Biochemist: A methionine on one of the target's helices, beside a pair of alanines, marks this site. The target is a ubiquitin-like protease family profile domain-containing protein from Gloeophyllaceae, possibly just one domain of it.

Target sequence: MTNHLYLIWYTPQMAGPRHWALFVVSSQEPEAFGTLYHVASVRGYCCTFATDIRFGVSIKGPRSSRTYEDRALLGTINDDVKMMMTEYADAATQMVNEHNVPRSRAESNCHDWVLHIVRSLDNSHLIEHGALGRAAVCPR

Starting minibinder, 93 residues: SEELETDVRIIYLVFLFLLPKSLKYFKDPEVREELKKYGKEQKKLFKKLIKLIEKGLEDKENRKEFEKEYKKYKENFQDFLKYLSEERKRAKR

A model of the two together, with the target as the first chain:
Amino acid sequence: MTNHLYLIWYTPQMAGPRHWALFVVSSQEPEAFGTLYHVASVRGYCCTFATDIRFGVSIKGPRSSRTYEDRALLGTINDDVKMMMTEYADAATQMVNEHNVPRSRAESNCHDWVLHIVRSLDNSHLIEHGALGRAAVCPR
Amino acid sequence: SEELETDVRIIYLVFLFLLPKSLKYFKDPEVREELKKYGKEQKKLFKKLIKLIEKGLEDKENRKEFEKEYKKYKENFQDFLKYLSEERKRAKR
Repeated sequence: MTNHLYLIWYTPQMAGPRHWALFVVSSQEPEAFGTLYHVASVRGYCCTFATDIRFGVSIKGPRSSRTYEDRALLGTINDDVKMMMTEYADAATQMVNEHNVPRSRAESNCHDWVLHIVRSLDNSHLIEHGALGRAAVCPR
Repeated sequence: SEELETDVRIIYLVFLFLLPKSLKYFKDPEVREELKKYGKEQKKLFKKLIKLIEKGLEDKENRKEFEKEYKKYKENFQDFLKYLSEERKRAKR
């Protein structure tokens, strides 16, 4: 089965950067259902993020985020890579938190989180070469 | 550089999340021993790569050694993933 890996970005409601997420889906149709991976701030904890994974969701539909802006195709991943996307997400979350917590500042965020994952997939040849470059030029 | 260190660390974290889950799933002693061999090798390479980064990658000889060991590190990780994939298929039979 062919799995597409998209970078998704959302328009901020106020001033500030766009939110980024990763979306794994078997179809390139905008309404297709897939798995959404991102980080969210942990309430009551300064500078701490938690992995948030949404299975069986569409990025464009009645139950999707109203601030969805656009997507970029980063490449394809096989089923074995898809099965370990949770581990990549959790590893990236740990990297972001390990940067932020000692500094008491949220310097590292969802953009770094995405880039950590995509860099590792690209460097390990688990996605088409150039995926990192395609992610790095997306709007922040 | 920071990007190389980040990749070395994220690969190791993914490995550390996968290995315990795999050991809980597979009960065959031969499979478990092979998984542990991957673990020992990945840990060895991780420690070596971190030391080389701490010495500084601006030194040409140090950078050359890093690139050699980094390739082995990624290969051991890829071999581990292939092994897991094959053993999962056998277990489903």

How do they meet?

Structural biologist: The binder's first helix lies across that methionine, Met95, and the target's Ala91 and Ala92, while its third helix reaches Asp80, Met84 and Ser124. All structures and binding effects here are computed, not measured.

Biochemist: Does D7Y improve or worsen binding?

Structural biologist: It is predicted to worsen it. The binder's Asp7 hydrogen-bonds to the target's Ser120 and touches Asn123. Tyrosine rests against both and bonds to Ser124 instead, while the binder's Thr6 and Ile10 lose contacts. The ring may be too bulky here.

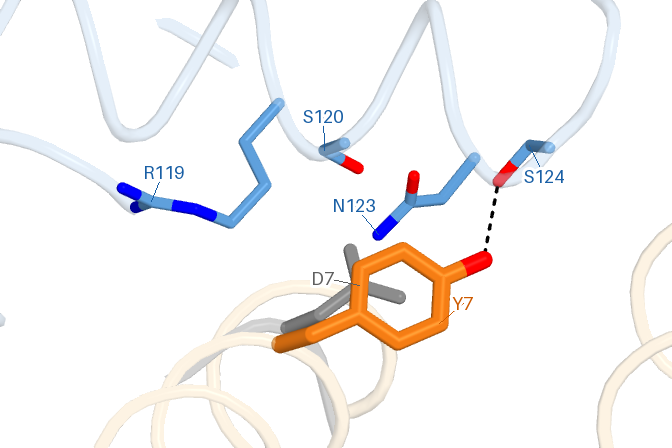
D7Y near the target's Ser120, Asn123 and Ser124, with the old side chain gray, the new one orange and target residues blue. These views use one predicted model apiece and draw its polar contacts as dashes; the text follows the consensus of the predictions, so the two can differ.

Biochemist: Suppose R9E is introduced. What happens?

Structural biologist: Predicted binding weakens sharply. The binder's Arg9 lies against the target's Met95, whereas the glutamate variant cannot be placed with confidence. A shorter, negative side chain may cover methionine poorly, but that is tentative.

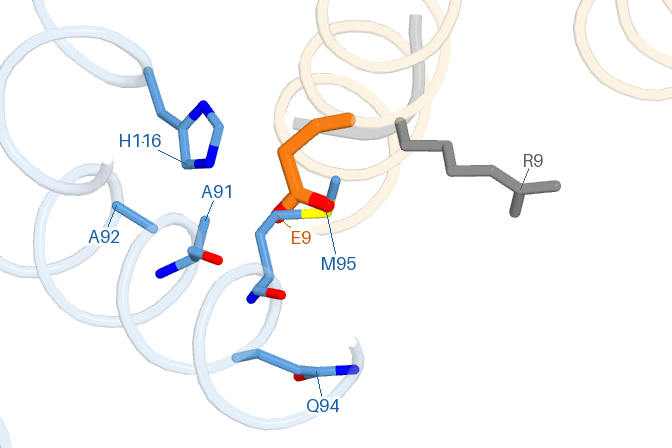
R9E, with the variant laid onto the earlier pose, near the target's Gln94 and Met95.

Biochemist: My colleague thinks R9K+Q78V binds more poorly than the current lead. Is that true?

Structural biologist: No, computed binding is comparable, so the starting design stays. Lysine, also long and positive, keeps the Met95 contact. The binder's Gln78 hydrogen-bonds to the backbone of the target's Ser124, which valine only grazes. Neither replacement is isolated, but that bond appears dispensable.

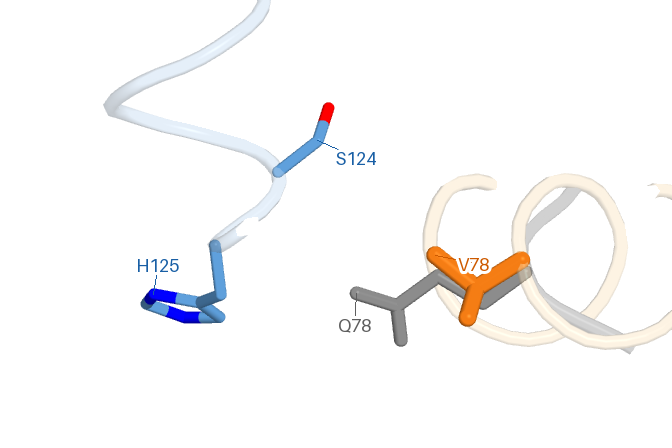
Q78V beside the target's Ser124 and His125.

Biochemist: Does Q78Y leave affinity intact?

Structural biologist: No, predicted affinity drops. Tyrosine trades the Ser124 bond for contact with the target's Leu126, and the binder's Asp7 loses Ser120 and Asn123. The valine variant tolerates those same losses, so the ring itself may fit poorly.

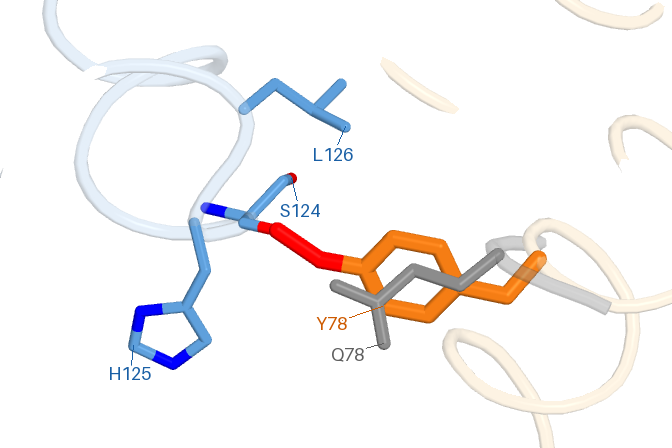
Q78Y beside the target's Ser124, His125 and Leu126.

Biochemist: With L81I, would the binder hold on more firmly?

Structural biologist: Yes, more firmly in the model, and this becomes the current lead. Leucine in the third helix touches the target's Met84 and Leu126; isoleucine keeps Met84 and exchanges Leu126 for Asp80. Branching nearer the backbone may suit this surface while preserving hydrophobic contact.

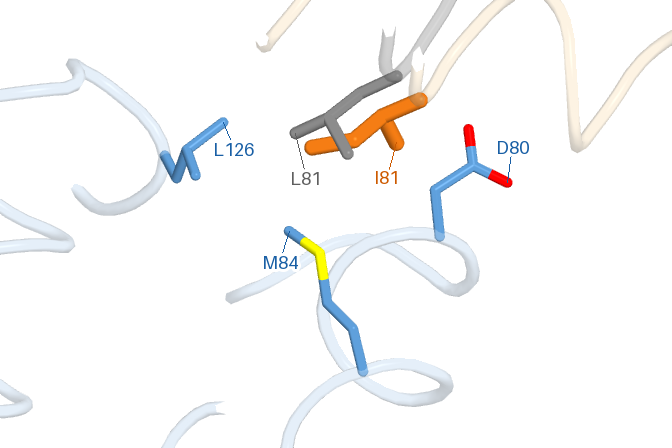
L81I among the target's Asp80, Met84 and Leu126.

Biochemist: Does E3Q compromise binding relative to the current lead?

Structural biologist: No, it is predicted to match it, and is not kept. Near the start of the first helix, glutamate and glutamine both lean on the target's Arg119, so the charge seems unnecessary.

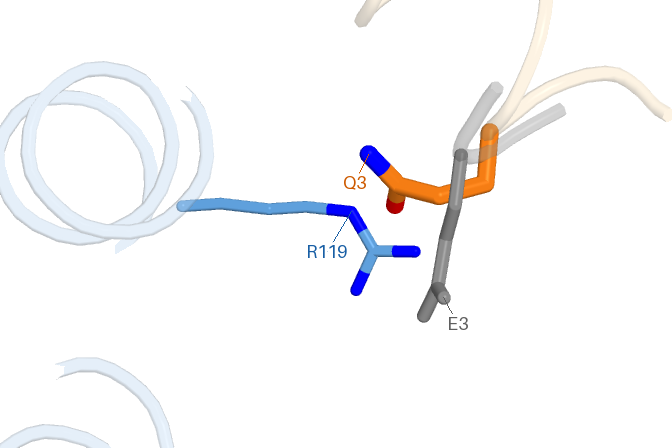
E3Q beside the target's Arg119.

Biochemist: Can you tell me whether Q78M helps or hurts?

Structural biologist: Neither; the prediction looks neutral, and Gln78 stays. Like tyrosine, methionine gives up the target's Ser124 backbone for Leu126. Their different outcomes suggest that a flexible chain is easier to accommodate than a rigid ring.

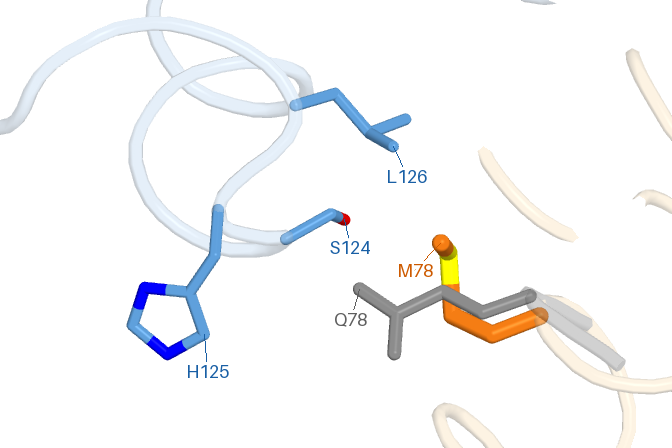
Q78M near the target's Ser124 and Leu126.

Biochemist: What would I10A do?

Structural biologist: It would probably weaken binding greatly. The binder's Ile10 nestles among the target's Tyr88, Ala91, Ala92, Met95 and His116. Alanine touches Arg119 and Ser120 instead, and the binder's Thr6 also leaves Met95 and His116. Isoleucine apparently anchors the helix in a hydrophobic patch that a methyl group cannot fill.

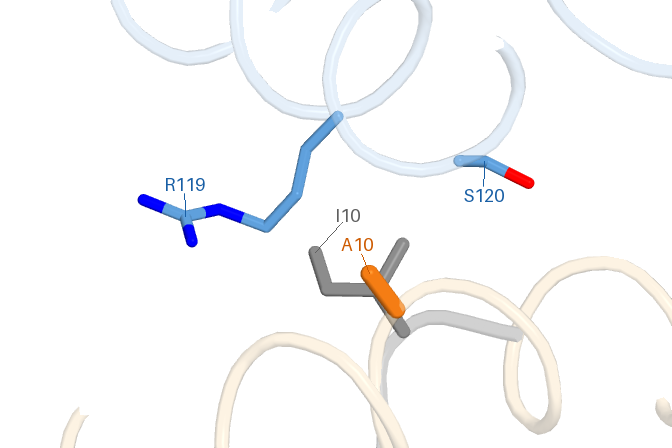
I10A near the target's Arg119 and Ser120, with the old binder laid onto the new pose.

Biochemist: Is my colleague right that F17Y binds more poorly than the current lead?

Structural biologist: Yes, according to the prediction. Both rings lie on the target's Glu87, Asp90 and Ala91, and tyrosine adds a hydrogen bond to Gln94. But the binder's Arg9 loses Met95, and Ile10 loses Tyr88 and Ala91. The new bond may come at the expense of packing along the helix.

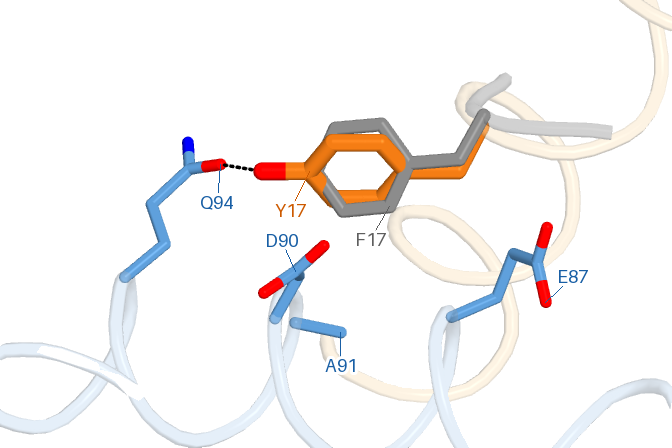
F17Y against the target's Glu87, Asp90, Ala91 and Gln94.

Biochemist: Does affinity survive L18G?

Structural biologist: Yes, modelled affinity is intact, though the lead is unchanged. The binder's Leu18 contacts the target's Met84 and Glu87, while glycine scarcely reaches Glu87. Hydrophobic bulk seems to contribute little here.

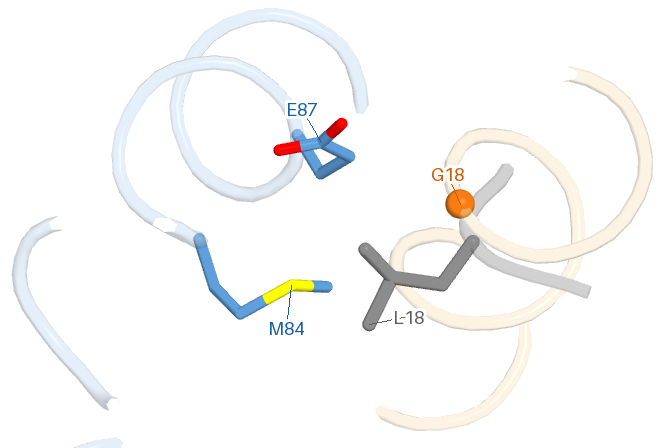
L18G near the target's Met84 and Glu87.

Biochemist: Would I11T give a firmer hold?

Structural biologist: Yes, the predicted hold is firmer, and it joins L81I in the current lead. The binder's Ile11 only brushes the target's Ser120 and Ser124, whereas threonine hydrogen-bonds to Ser120. A small hydroxyl-bearing residue plausibly suits these serines better than a hydrocarbon.

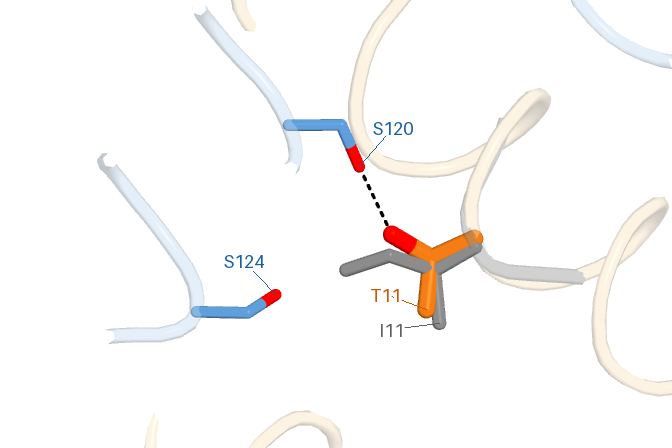
I11T beside the target's Ser120 and Ser124.

Biochemist: Does V14F+F77G compromise binding?

Structural biologist: Yes, severely in the prediction. The binder's Val14 sits on the target's Glu87 and Tyr88. Phenylalanine instead occupies the patch around Ala92, Met95 and His116, and the pose shifts. In the third helix, Phe77 lightly touches the target's Tyr88 and Leu126, while glycine makes no consistent contact. Crowding, a less stable helix or both could be responsible.

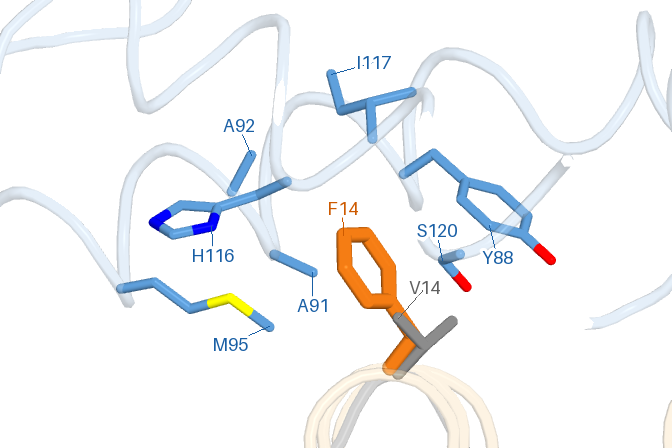
V14F among the target's Tyr88, Ala92, Met95 and His116, with the old binder laid onto the new pose.

Biochemist: Is L18N+K74I better or worse for binding?

Structural biologist: Better, as computed, and both enter the current lead. Asparagine keeps leucine's contacts with the target's Met84 and Glu87 and adds a hydrogen bond to Glu87. In the third helix, Lys74's bond to the target's Asn123 backbone gives way to isoleucine resting on Ser124. The binder's Glu3 also gains a salt bridge to Arg119. Neither replacement can be credited alone.

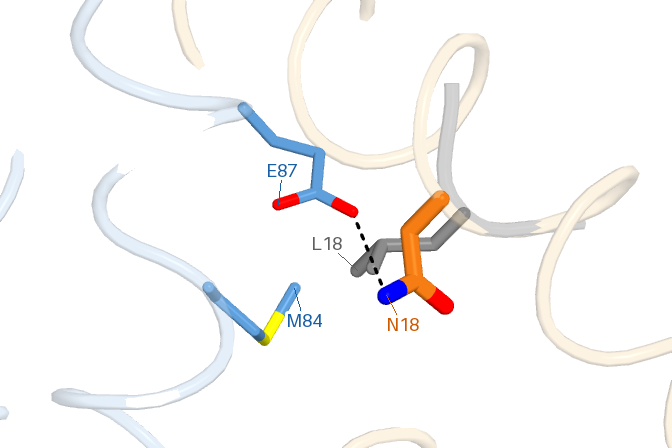
L18N beside the target's Met84 and Glu87.

Biochemist: Suppose we have E3I. What follows?

Structural biologist: Probably little change in binding, so Glu3 stays. Isoleucine loses that salt bridge but still touches the target's Arg119. As with glutamine, contact without charge appears sufficient.

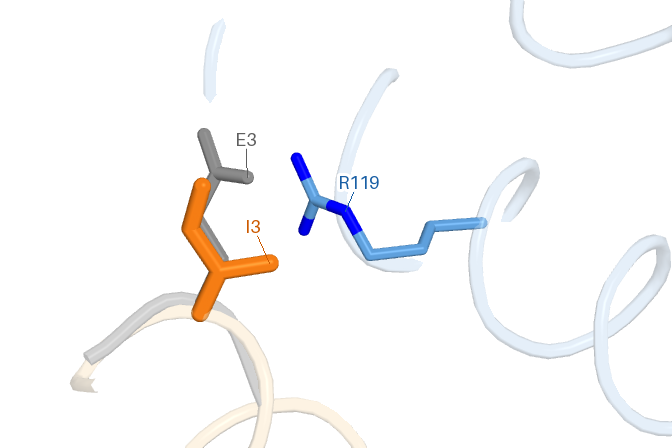
E3I beside the target's Arg119.

Biochemist: My colleague expects R88L to bind more poorly than the current lead. Does it?

Structural biologist: Yes, the prediction agrees. In the third helix, Arg88 forms a salt bridge with the target's Asp80 and lies against Met83. Leucine loses the bridge and hardly reaches Met83, so both charge and length probably matter.

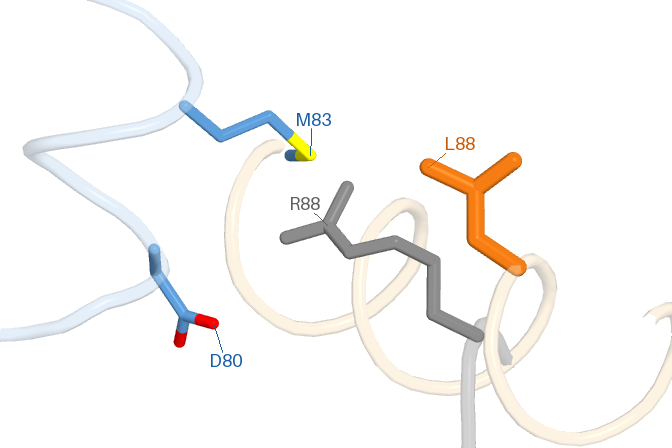
R88L near the target's Asp80 and Met83.

Biochemist: Does D7P preserve affinity?

Structural biologist: No, computed affinity falls. The binder's Asp7 now hydrogen-bonds to the target's Asn123. Proline touches Asn123 and Arg119 without that bond, and the binder's Thr11 loses its bond to Ser120. Lacking a backbone amide hydrogen, proline may also distort the helix.

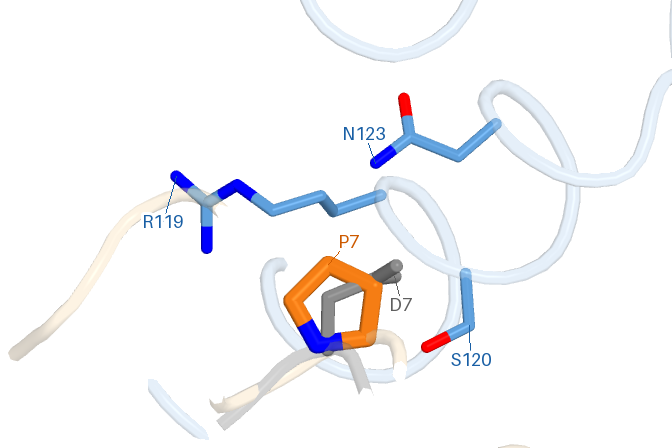
D7P near the target's Arg119, Ser120 and Asn123.

Biochemist: Which design is best overall?

Structural biologist: The one carrying I11T+L18N+K74I+L81I. It is predicted to bind far better than the starting design, with a confidently modelled interface.

Final sequence: SEELETDVRITYLVFLFNLPKSLKYFKDPEVREELKKYGKEQKKLFKKLIKLIEKGLEDKENRKEFEKEYKKYIENFQDFIKYLSEERKRAKR

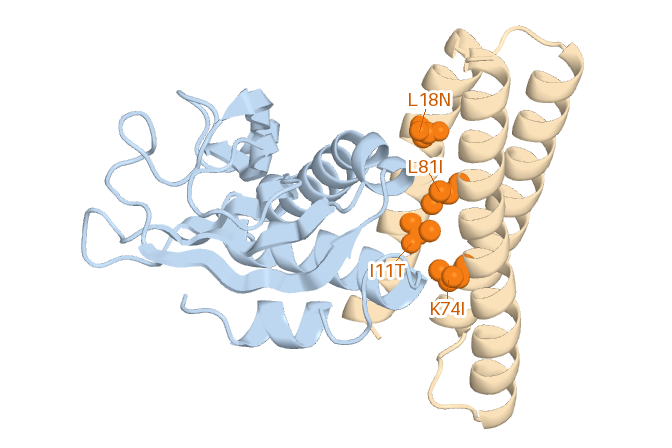
The final complex, with the target pale blue, the binder pale orange and side chains that differ from the start as orange spheres.

Biochemist: What does this target want from a binder?

Structural biologist: The predictions favor a hydrophobic center: the binder's Ile10 in the patch around the target's Ala91, Ala92 and Met95, flanked by Val14 and Phe17, with a long, positive side chain at binder position 9. Around it, they favor the binder's Asp7 by Asn123, Thr11 bonding to Ser120, Ile81 on Met84 and Arg88 pairing with Asp80, plus Asn18 and Ile74 taken together. Binder positions 3, 18 and 78 allow some variety.

They disfavor shrinking Ile10, glutamate at 9, proline at 7, leucine at 88, tyrosine at 7, 17 or 78, and phenylalanine at 14 combined with glycine at 77. An added hydrogen bond is not expected to help if it disturbs the central packing.